# Tuning a helical minibinder against ribosomal protein bL17

The binder covers a mostly helical surface of bL17, a protein of the bacterial large ribosomal subunit. Nonpolar side chains lie there among positively charged arginines, beside short loops whose backbone is available for hydrogen bonding.

The target sequence is: MPQPTKGPRLGGGPAHERLMLANLAAALFAHKSIKTTETKAKRLRPYAERLITFAKRGDLHARRRVLAVIGDKTVVHELFTEIAPLLAEREGGYTRITKLGFRKGDNAPMAQIELVLEPVTPKAKPAKSTAKAAPKSKAPVEETPDEPASEETAEAEAD

The starting minibinder, 66 residues long, is: GYEREAISDAIFELFLNLIYEELEERGAPDPAEMFTKVQREIAEKYPELFEMVLDFFEEEMEEAEQ

Computed backbone of the complex, before any changes:
């Protein structure tokens, strides 16, 4: 059957949604931390982490693939030359999601998603033994104010 | 396989060539800001091509995990 083999992905819909995810990933890599709805953060996380894993290959082939998808040369440069090397020793877990409560108005659950750029420390003992898991997280939360503009700006400015 | 990789390469090259040809016609051979604008225009103008690019990219990422 010479049917179109394009699955149920609507030409405009799936590409548009996936472009939006690519733009969110670009914002994450550019700002290192963004604020968005919890649903978007959970959807972005596996995509962004796979991009990071792919970027850790470091070859020209990988770079061109990511450039075609992300579309932002500056972000791709940072991903390959700064972000991926900092995460080279990690095996997954490149992002952290922190719940931020509910947005006024529509009561949407909000979250911060950020890159885990801290150096990997040798795991001699599980330090997480209820040390309040995040007992003095290096206060990366101080960058929270940047995220709202990044998320909404990426979509609003597409006009 | 080997043939799918060649097809994937051709799809990515086609998409990227469309972008670079448009940049060249505009007289801005490679400014980073214009690249982003043109990439989005090409992706919207050829949404099926962009979906193929994305599909092959995701397939390649999955294969790299195995």
């Amino acid at each position: 059957m010479p049917q179109p083999t394009k699955g149920p992905r609507l030409g405009g819909g799936p590409a548009h949604e996936r472009l939006m995810l690519a733009n969110l990933a670009a914002a994450l890599f550019a700002h290192k931390s963004i604020k968005t709805t919890e649903t978007k953060a959970k959807r972005l996380r596996p995509y962004a982490e796979r991009l990071i894993t792919f970027a850790k290959r470091g070859d020209l082939h990988a770079r061109r693939r990511v450039l075609a998808v992300i579309g932002d040369k500056t972000v791709v440069h940072e991903l390959f030359t700064e972000i991926a090397p900092l995460l080279a020793e990690r095996e997954g877990g490149y992002t952290r999601i922190t719940k931020l409560g509910f947005r006024k108005g529509d009561n949407a659950p909000m979250a911060q998603i950020e890159l885990v750029l801290e150096p990997v420390t040798p795991k001699a003992k599980p330090a997480k033994s209820t040390a309040k898991a995040a007992p003095k997280s290096k206060a990366p939360v101080e960058e929270t104010p940047d995220e709202p503009a990044s998320e909404e700006t990426a979509e609003a400015e597409a006009d | 396989g080997y043939e799918r990789e060649a097809i994937s390469d051709a799809i990515f090259e086609l998409f990227l060539n469309l972008i670079y040809e448009e940049l060249e016609e505009r007289g801005a051979p490679d400014p980073a800001e214009m690249f982003t604008k043109v990439q989005r225009e090409i992706a919207e103008k050829y949404p099926e091509l962009f979906e193929m690019v994305l599909d092959f990219f995701e397939e390649e990422m999955e294969e790299a995990e195995q």

The binder's first helix lies against target Arg64, Arg65 and Ala68, and its second meets the loop at target Gly71. Its third runs from target Ala15 and Arg18 to Arg50 and Phe54.

No affinity measurements support what follows; the structures and outcomes are all computed predictions. Each step mutates the best binder so far, called the parent sequence, and mutations carry forward only when the variant replaces that parent.

## 1. Leu54 to Met and Phe57 to Met

In the binder's third helix, Leu54 rests on target Arg18 and Val69, and Phe57 on target Leu51, Phe54, Arg65, Val66 and Val69. Given methionine at both positions, the variant is expected to surpass the parent sequence in binding, and it becomes the new parent.

Met54 adds target Tyr47, while Met57 gives up only Leu51. Flexible methionines may fit this nonpolar patch more easily, although neither mutation can be credited alone.

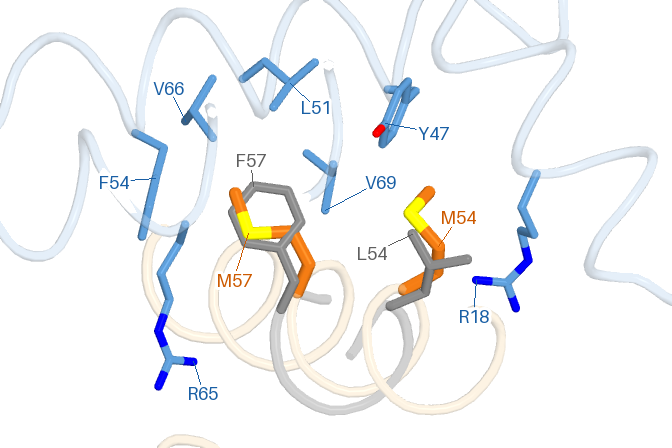
Leu54 to Met and Phe57 to Met, with old side chains gray, new ones orange, and target residues including Tyr47, Phe54 and Val69 blue. Here and below, any dashes link polar atoms that lie close in one sampled model; some don't hold up in repeat predictions, and the text doesn't count them.

## 2. Phe35 to Met and Glu58 to Asn

Phe35, in the binder's second helix, touches target Leu67, Gly71 and Lys73, while Glu58, in the third, currently lacks a stable partner. With these mutations, predicted binding goes down sharply.

Met35 loses target Lys73, and Asn58 only grazes Arg50. Salt bridges to target Arg57 and Arg50 also disappear elsewhere, so the cost may extend beyond the missing ring.

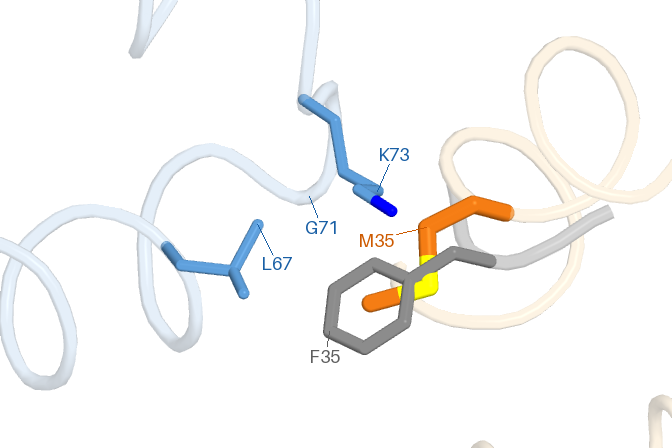
Phe35 to Met beside target Leu67, Gly71 and Lys73.

## 3. Ala32 to Ser and Gln39 to Lys

In the binder's second helix, Ala32 touches target Lys73, while Gln39 hydrogen-bonds to the backbone of target Ala68 and rests on Gly71. According to the structural model, the pair greatly decreases binding.

Ser32 hydrogen-bonds to target Thr74, Lys39 switches to the backbone of target Val69, and binder Glu60 loses its bridge to target Arg57. The new bonds apparently cannot replace the old ones.

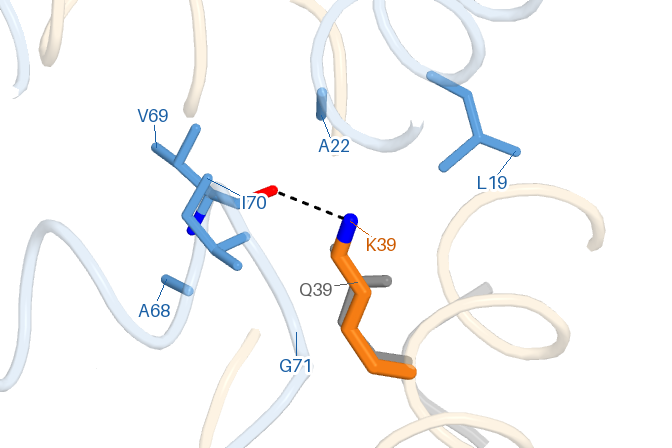
Gln39 to Lys near target Ala68, Val69 and Gly71.

## 4. Arg40 to Asn and Glu51 to Asn

Binder Arg40, in the second helix, brushes target Leu19 and Asn23. Glu51, in the third, lies against target Pro14 and Ala15, hydrogen-bonding to the latter's backbone. Relative to the parent sequence, the variant is predicted to bind far worse.

It cannot be placed reliably on the target, so no contacts explain the loss.

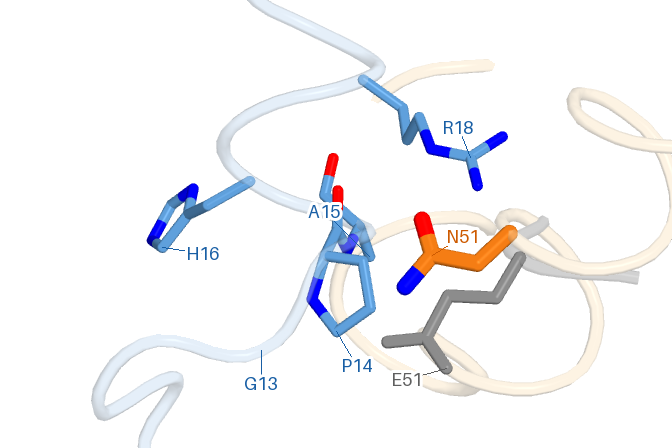
Glu51 to Asn, overlaid on the parent's pose, near target Pro14, Ala15 and Arg18.

## 5. Ala32 to Ser and Arg40 to Asn

Binder Ala32 sits against target Lys73, and Arg40 skims target Leu19 and Asn23. With these mutations, the modelled binder grips the target much worse.

It also docks differently: Ser32 makes a backbone-to-backbone hydrogen bond with target Gly93, and Asn40 grazes target Arg50. This suggests that the original arrangement has become less favorable.

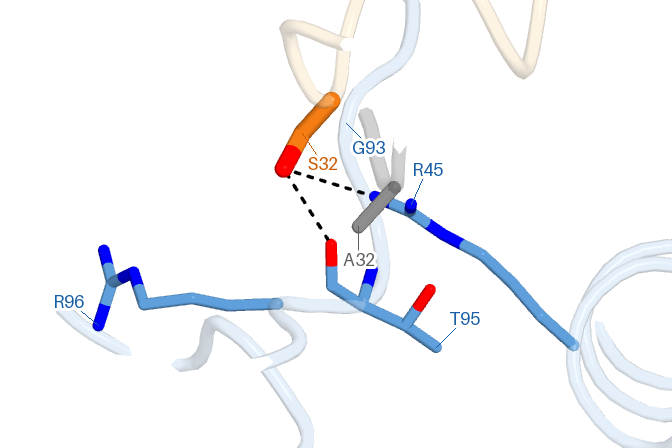
Ala32 to Ser, with the parent overlaid on the variant's pose, near target Arg45, Gly93 and Thr95.

## 6. Gln39 to Leu and Glu65 to Tyr

Binder Gln39 bonds to the backbone of target Ala68, and Glu65, late in the third helix, forms a salt bridge with target Arg50. Given both mutations, the variant is expected to fall far short of the parent in binding.

No dependable arrangement emerges. Leucine's side chain cannot hydrogen-bond and tyrosine lacks glutamate's charge, but their effects cannot be separated here.

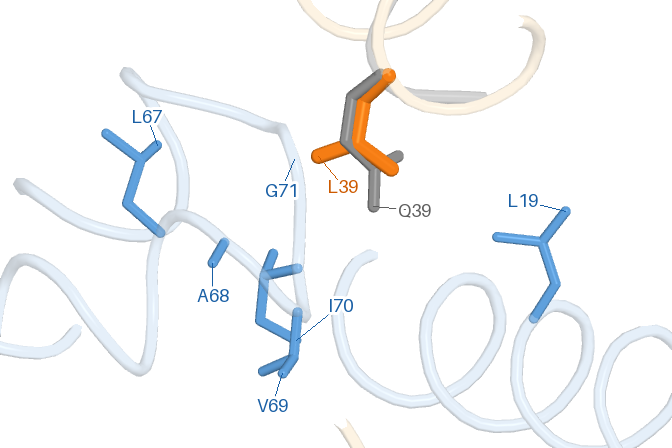
Gln39 to Leu, overlaid on the parent's pose, near target Ala68 and Gly71.

## 7. Tyr20 to Val and Met57 to Trp

Tyr20, in the binder's first helix, lightly contacts target Leu67 and Lys73, while Met57 nestles among target Phe54, Arg65, Val66 and Val69. With this pair, computed binding drops steeply.

Val20 has no lasting contact. Trp57 keeps target Val69 but trades the others for Tyr47 and Leu51, and binder Glu60, Met61 and Glu65 each lose an interaction. Tryptophan may be too bulky for methionine's niche.

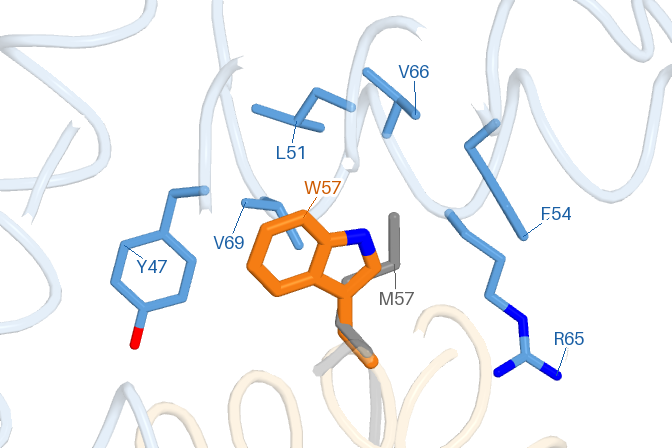
Met57 to Trp among target Tyr47, Leu51, Phe54 and Val69.

## 8. Phe12 to Asp and Glu60 to Asp

Phe12, in the binder's first helix, covers target Arg65 and Ala68. Glu60, in the third, bridges target Arg57 and Arg65, hydrogen-bonds to His61 and touches Phe54. In the structural model, the two aspartates strongly decrease binding.

The binder's position becomes uncertain. Negative charge alone seems insufficient near these arginines, since aspartate offers neither phenylalanine's nonpolar surface nor glutamate's reach.

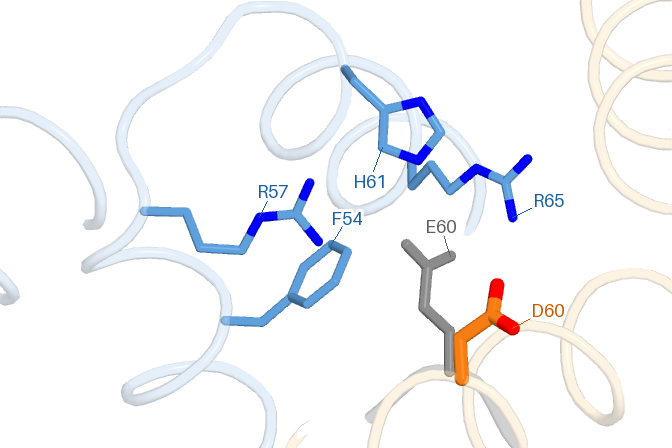
Glu60 to Asp, overlaid on the parent's pose, near target Arg57, His61 and Arg65.

## 9. Thr36 to Ala and Met54 to Phe

Thr36, in the binder's second helix, hydrogen-bonds to the backbone of target Gly71, while Met54 touches target Arg18, Tyr47 and Val69. Relative to the parent sequence, the variant is predicted to bind about the same, so the parent stays.

Ala36 loses the hydrogen bond, binder Phe54 adds target Leu21, and binder Gln39 gains a bond to the backbone of target Val69. Gains and losses may cancel, or both mutations may matter little.

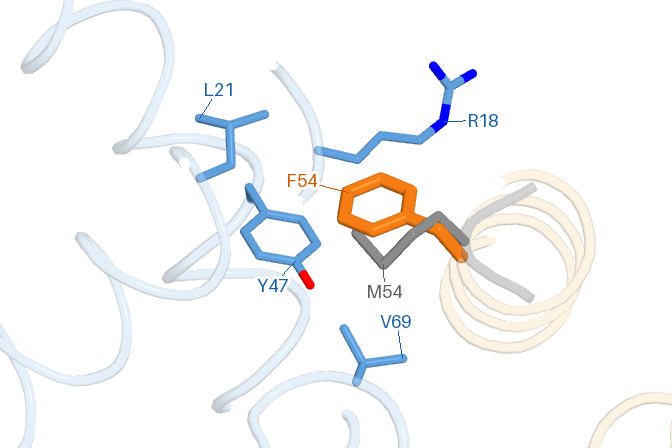
Met54 to Phe among target Arg18, Leu21, Tyr47 and Val69.

## 10. Glu51 to Asn and Glu65 to Ala

Binder Glu51 contacts target Pro14 and Ala15, and Glu65 pairs with target Arg50. With these mutations, the binder is predicted to grip the target better, and it becomes the parent sequence.

Asn51 keeps the bond to the backbone of target Ala15 and adds hydrogen bonds with Arg18, while Ala65 merely brushes target Thr53. The new bonds plausibly outweigh the lost salt bridge, though neither mutation is tested alone. Asn51 also appears in step 4, which points to Asn40 as the likelier problem there.

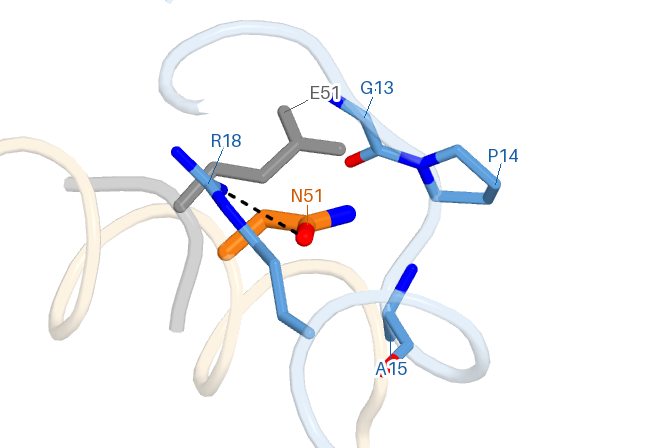
Glu51 to Asn beside target Pro14, Ala15 and Arg18.

## 11. Arg40 to Asn and Glu44 to Met

In the new parent's second helix, Arg40 hydrogen-bonds to target Asn23 and the backbone of Ile70, while Glu44 leans on target Leu19. Given these mutations, binding is expected to fall far below the parent's.

The docking is unresolved, but asparagine is probably too short to span both of arginine's partners.

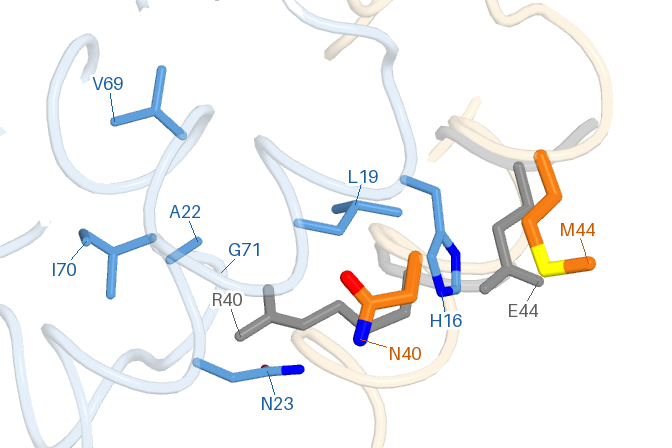
Arg40 to Asn and Glu44 to Met, overlaid on the parent's pose, near target Leu19, Asn23 and Ile70.

## 12. Gln39 to Lys and Glu44 to Met

Binder Gln39 holds the backbone of target Ala68, and Glu44 touches target Leu19. With this pair, predicted binding goes down a long way.

Met44 preserves its contact, but Lys39 again switches to target Val69, and binder Arg40 loses its bond to target Asn23. The resemblance to step 3 casts suspicion on the lysine.

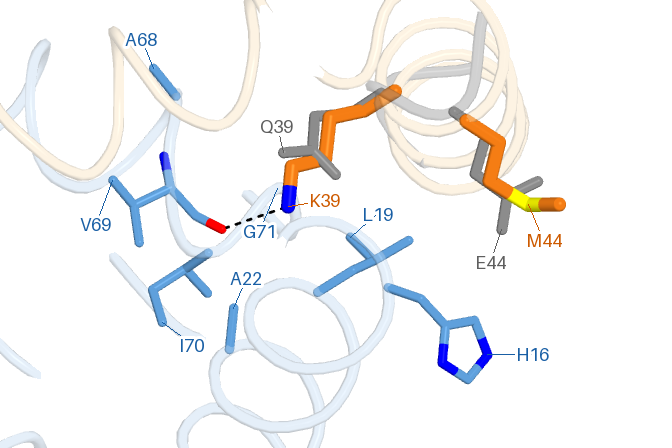
Gln39 to Lys and Glu44 to Met near target Leu19, Ala68 and Val69.

## 13. Gln39 to Leu and Asp55 to Ala

Binder Gln39 meets target Ala68 and Gly71, while Asp55, in the third helix, forms a salt bridge with target Arg18. According to the model, these mutations severely reduce binding.

There is no trustworthy placement to inspect. Both remove a polar group that has a partner, and either could be responsible.

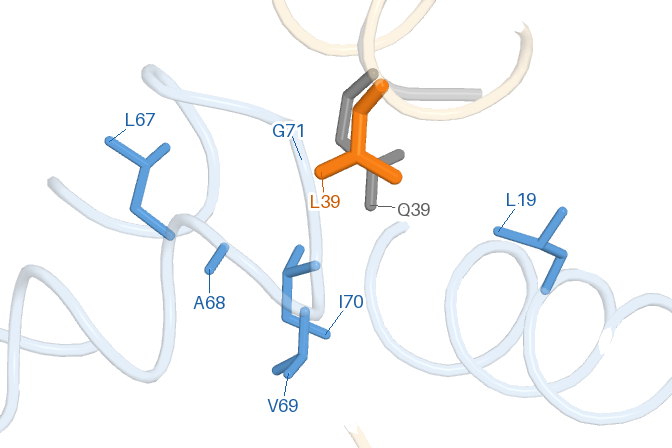
Gln39 to Leu, overlaid on the parent's pose, beside target Ala68, Val69 and Gly71.

## 14. Arg40 to Asn and Glu58 to Asn

Binder Arg40 links target Asn23 and Ile70, and in this parent Glu58 forms a salt bridge with target Arg18. Compared with the parent, the variant is predicted to bind much worse.

Its position on the target is unclear. Both side chains lose length and charge, which may put their partners out of reach.

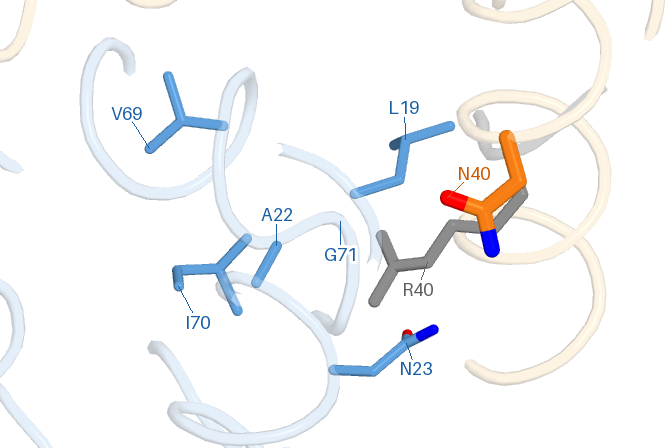
Arg40 to Asn, overlaid on the parent's pose, near target Asn23 and Ile70.

## 15. Gln39 to Lys and Arg40 to Asn

These binder neighbors hydrogen-bond to the target backbone at Ala68 and Ile70, respectively. With both mutated, the modelled binder holds the target far less well.

Lys39 bonds to target Asn23 and the backbone of Val69, while Asn40 bonds to target Asn23 and touches Leu19. Both original backbone bonds are gone, suggesting that where hydrogen bonds form matters more than how many there are.

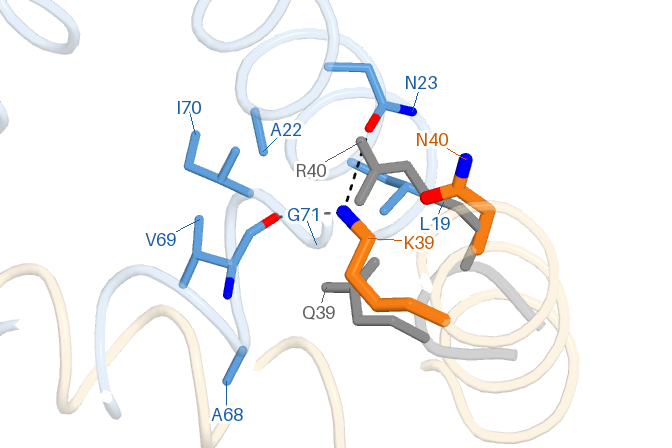
Gln39 to Lys and Arg40 to Asn near target Asn23, Ala68, Val69 and Ile70.

## 16. Leu16 to Asp and Ala32 to Ser

Leu16, in the binder's first helix, covers target Ala68, and Ala32 now just reaches target Thr74. Given these mutations, the variant is expected to trail the parent in binding by a wide margin.

The model settles on no clear placement. Putting a charge against alanine's methyl group is probably costly, though the serine may contribute.

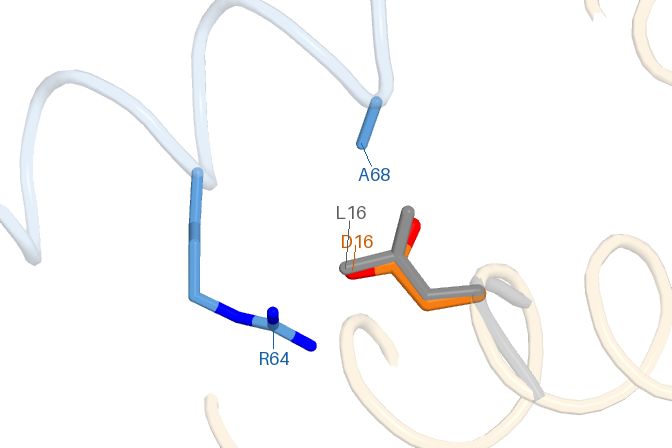
Leu16 to Asp, overlaid on the parent's pose, beside target Arg64 and Ala68.

## 17. Thr36 to Ala and Arg40 to Asn

Binder Thr36 and Arg40 hydrogen-bond to the target backbone at Gly71 and Ile70, respectively. With this pair, computed binding falls sharply.

The new contacts cannot be read reliably. Since Ala36 is tolerated in step 9, albeit in another background, Asn40 is the stronger suspect.

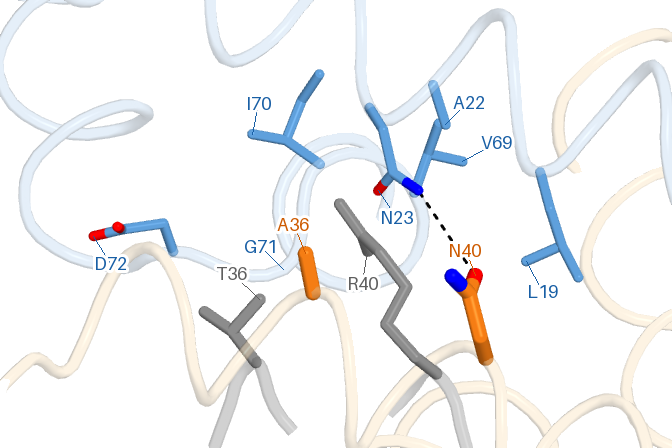
Thr36 to Ala and Arg40 to Asn near target Asn23, Ile70 and Gly71.

## 18. Met61 to Tyr and Ala65 to Tyr

In the binder's third helix, Met61 fits among target Tyr47, Arg50, Leu51 and Phe54, while Ala65 skims target Thr53. Relative to the parent sequence, the variant is predicted to bind far worse.

No convincing complex forms in the model. A rigid ring may not fit where methionine does, but Tyr65, also present in step 6, could share the blame.

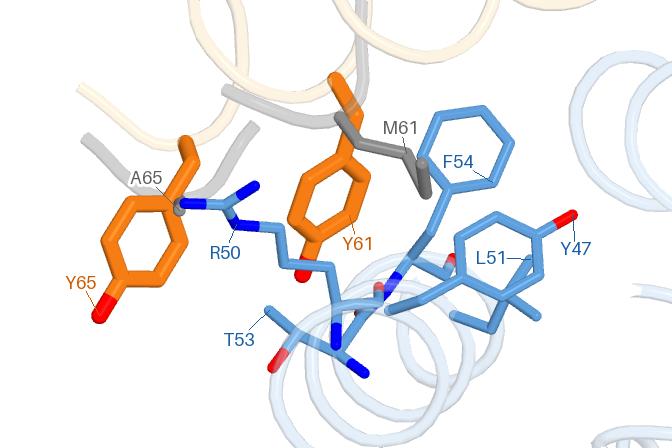
Met61 to Tyr and Ala65 to Tyr, overlaid on the parent's pose, near target Tyr47, Arg50, Thr53 and Phe54.

## The resulting binder and the target's preferences

The best design comes from step 10 and carries Glu51 to Asn, Leu54 to Met, Phe57 to Met and Glu65 to Ala. It is predicted to bind far better than the starting design, with a well-defined modelled interface.

Its sequence is: GYEREAISDAIFELFLNLIYEELEERGAPDPAEMFTKVQREIAEKYPELFNMVMDFMEEEMEEAAQ

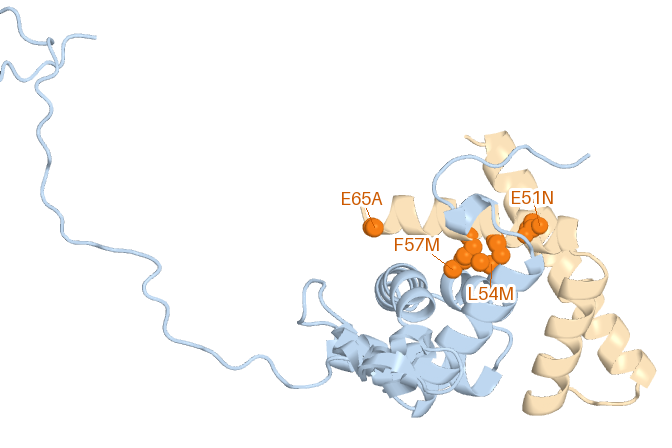
The whole final complex, with the target pale blue, the binder pale orange and side chains that differ from the start as orange spheres.

Along the binder's third helix, the predictions favor flexible nonpolar side chains at 54, 57 and 61, covering the patch around target Tyr47, Phe54 and Val69. Methionine suits all three, and position 54 also appears to accept phenylalanine. Polar residues flank them: binder Asn51, Asp55 and Glu58 engage target Arg18, while binder Glu60 reaches target Arg57, His61 and Arg65. A salt bridge from binder position 65 seems dispensable.

In the second helix, the predictions favor Gln39 and Arg40, whose long hydrogen-bond donors reach the target backbone at Ala68 and Ile70. Every variant replacing either is predicted to bind far worse. Nearby, binder Phe35 supplies an aromatic face for target Leu67, Gly71 and Lys73. In the first helix, nonpolar Phe12, Phe15 and Leu16 cover target Ala68, while binder Asp9 and Glu13, never varied here, pair with target Arg65 and Arg64.

Because the mutations all come in pairs, individual preferences remain inferences. With that caution, the predictions argue against lysine or leucine at binder position 39, asparagine at 40, aspartate at 12 or 16, and bulky rings such as tryptophan at 57 or tyrosine at 61.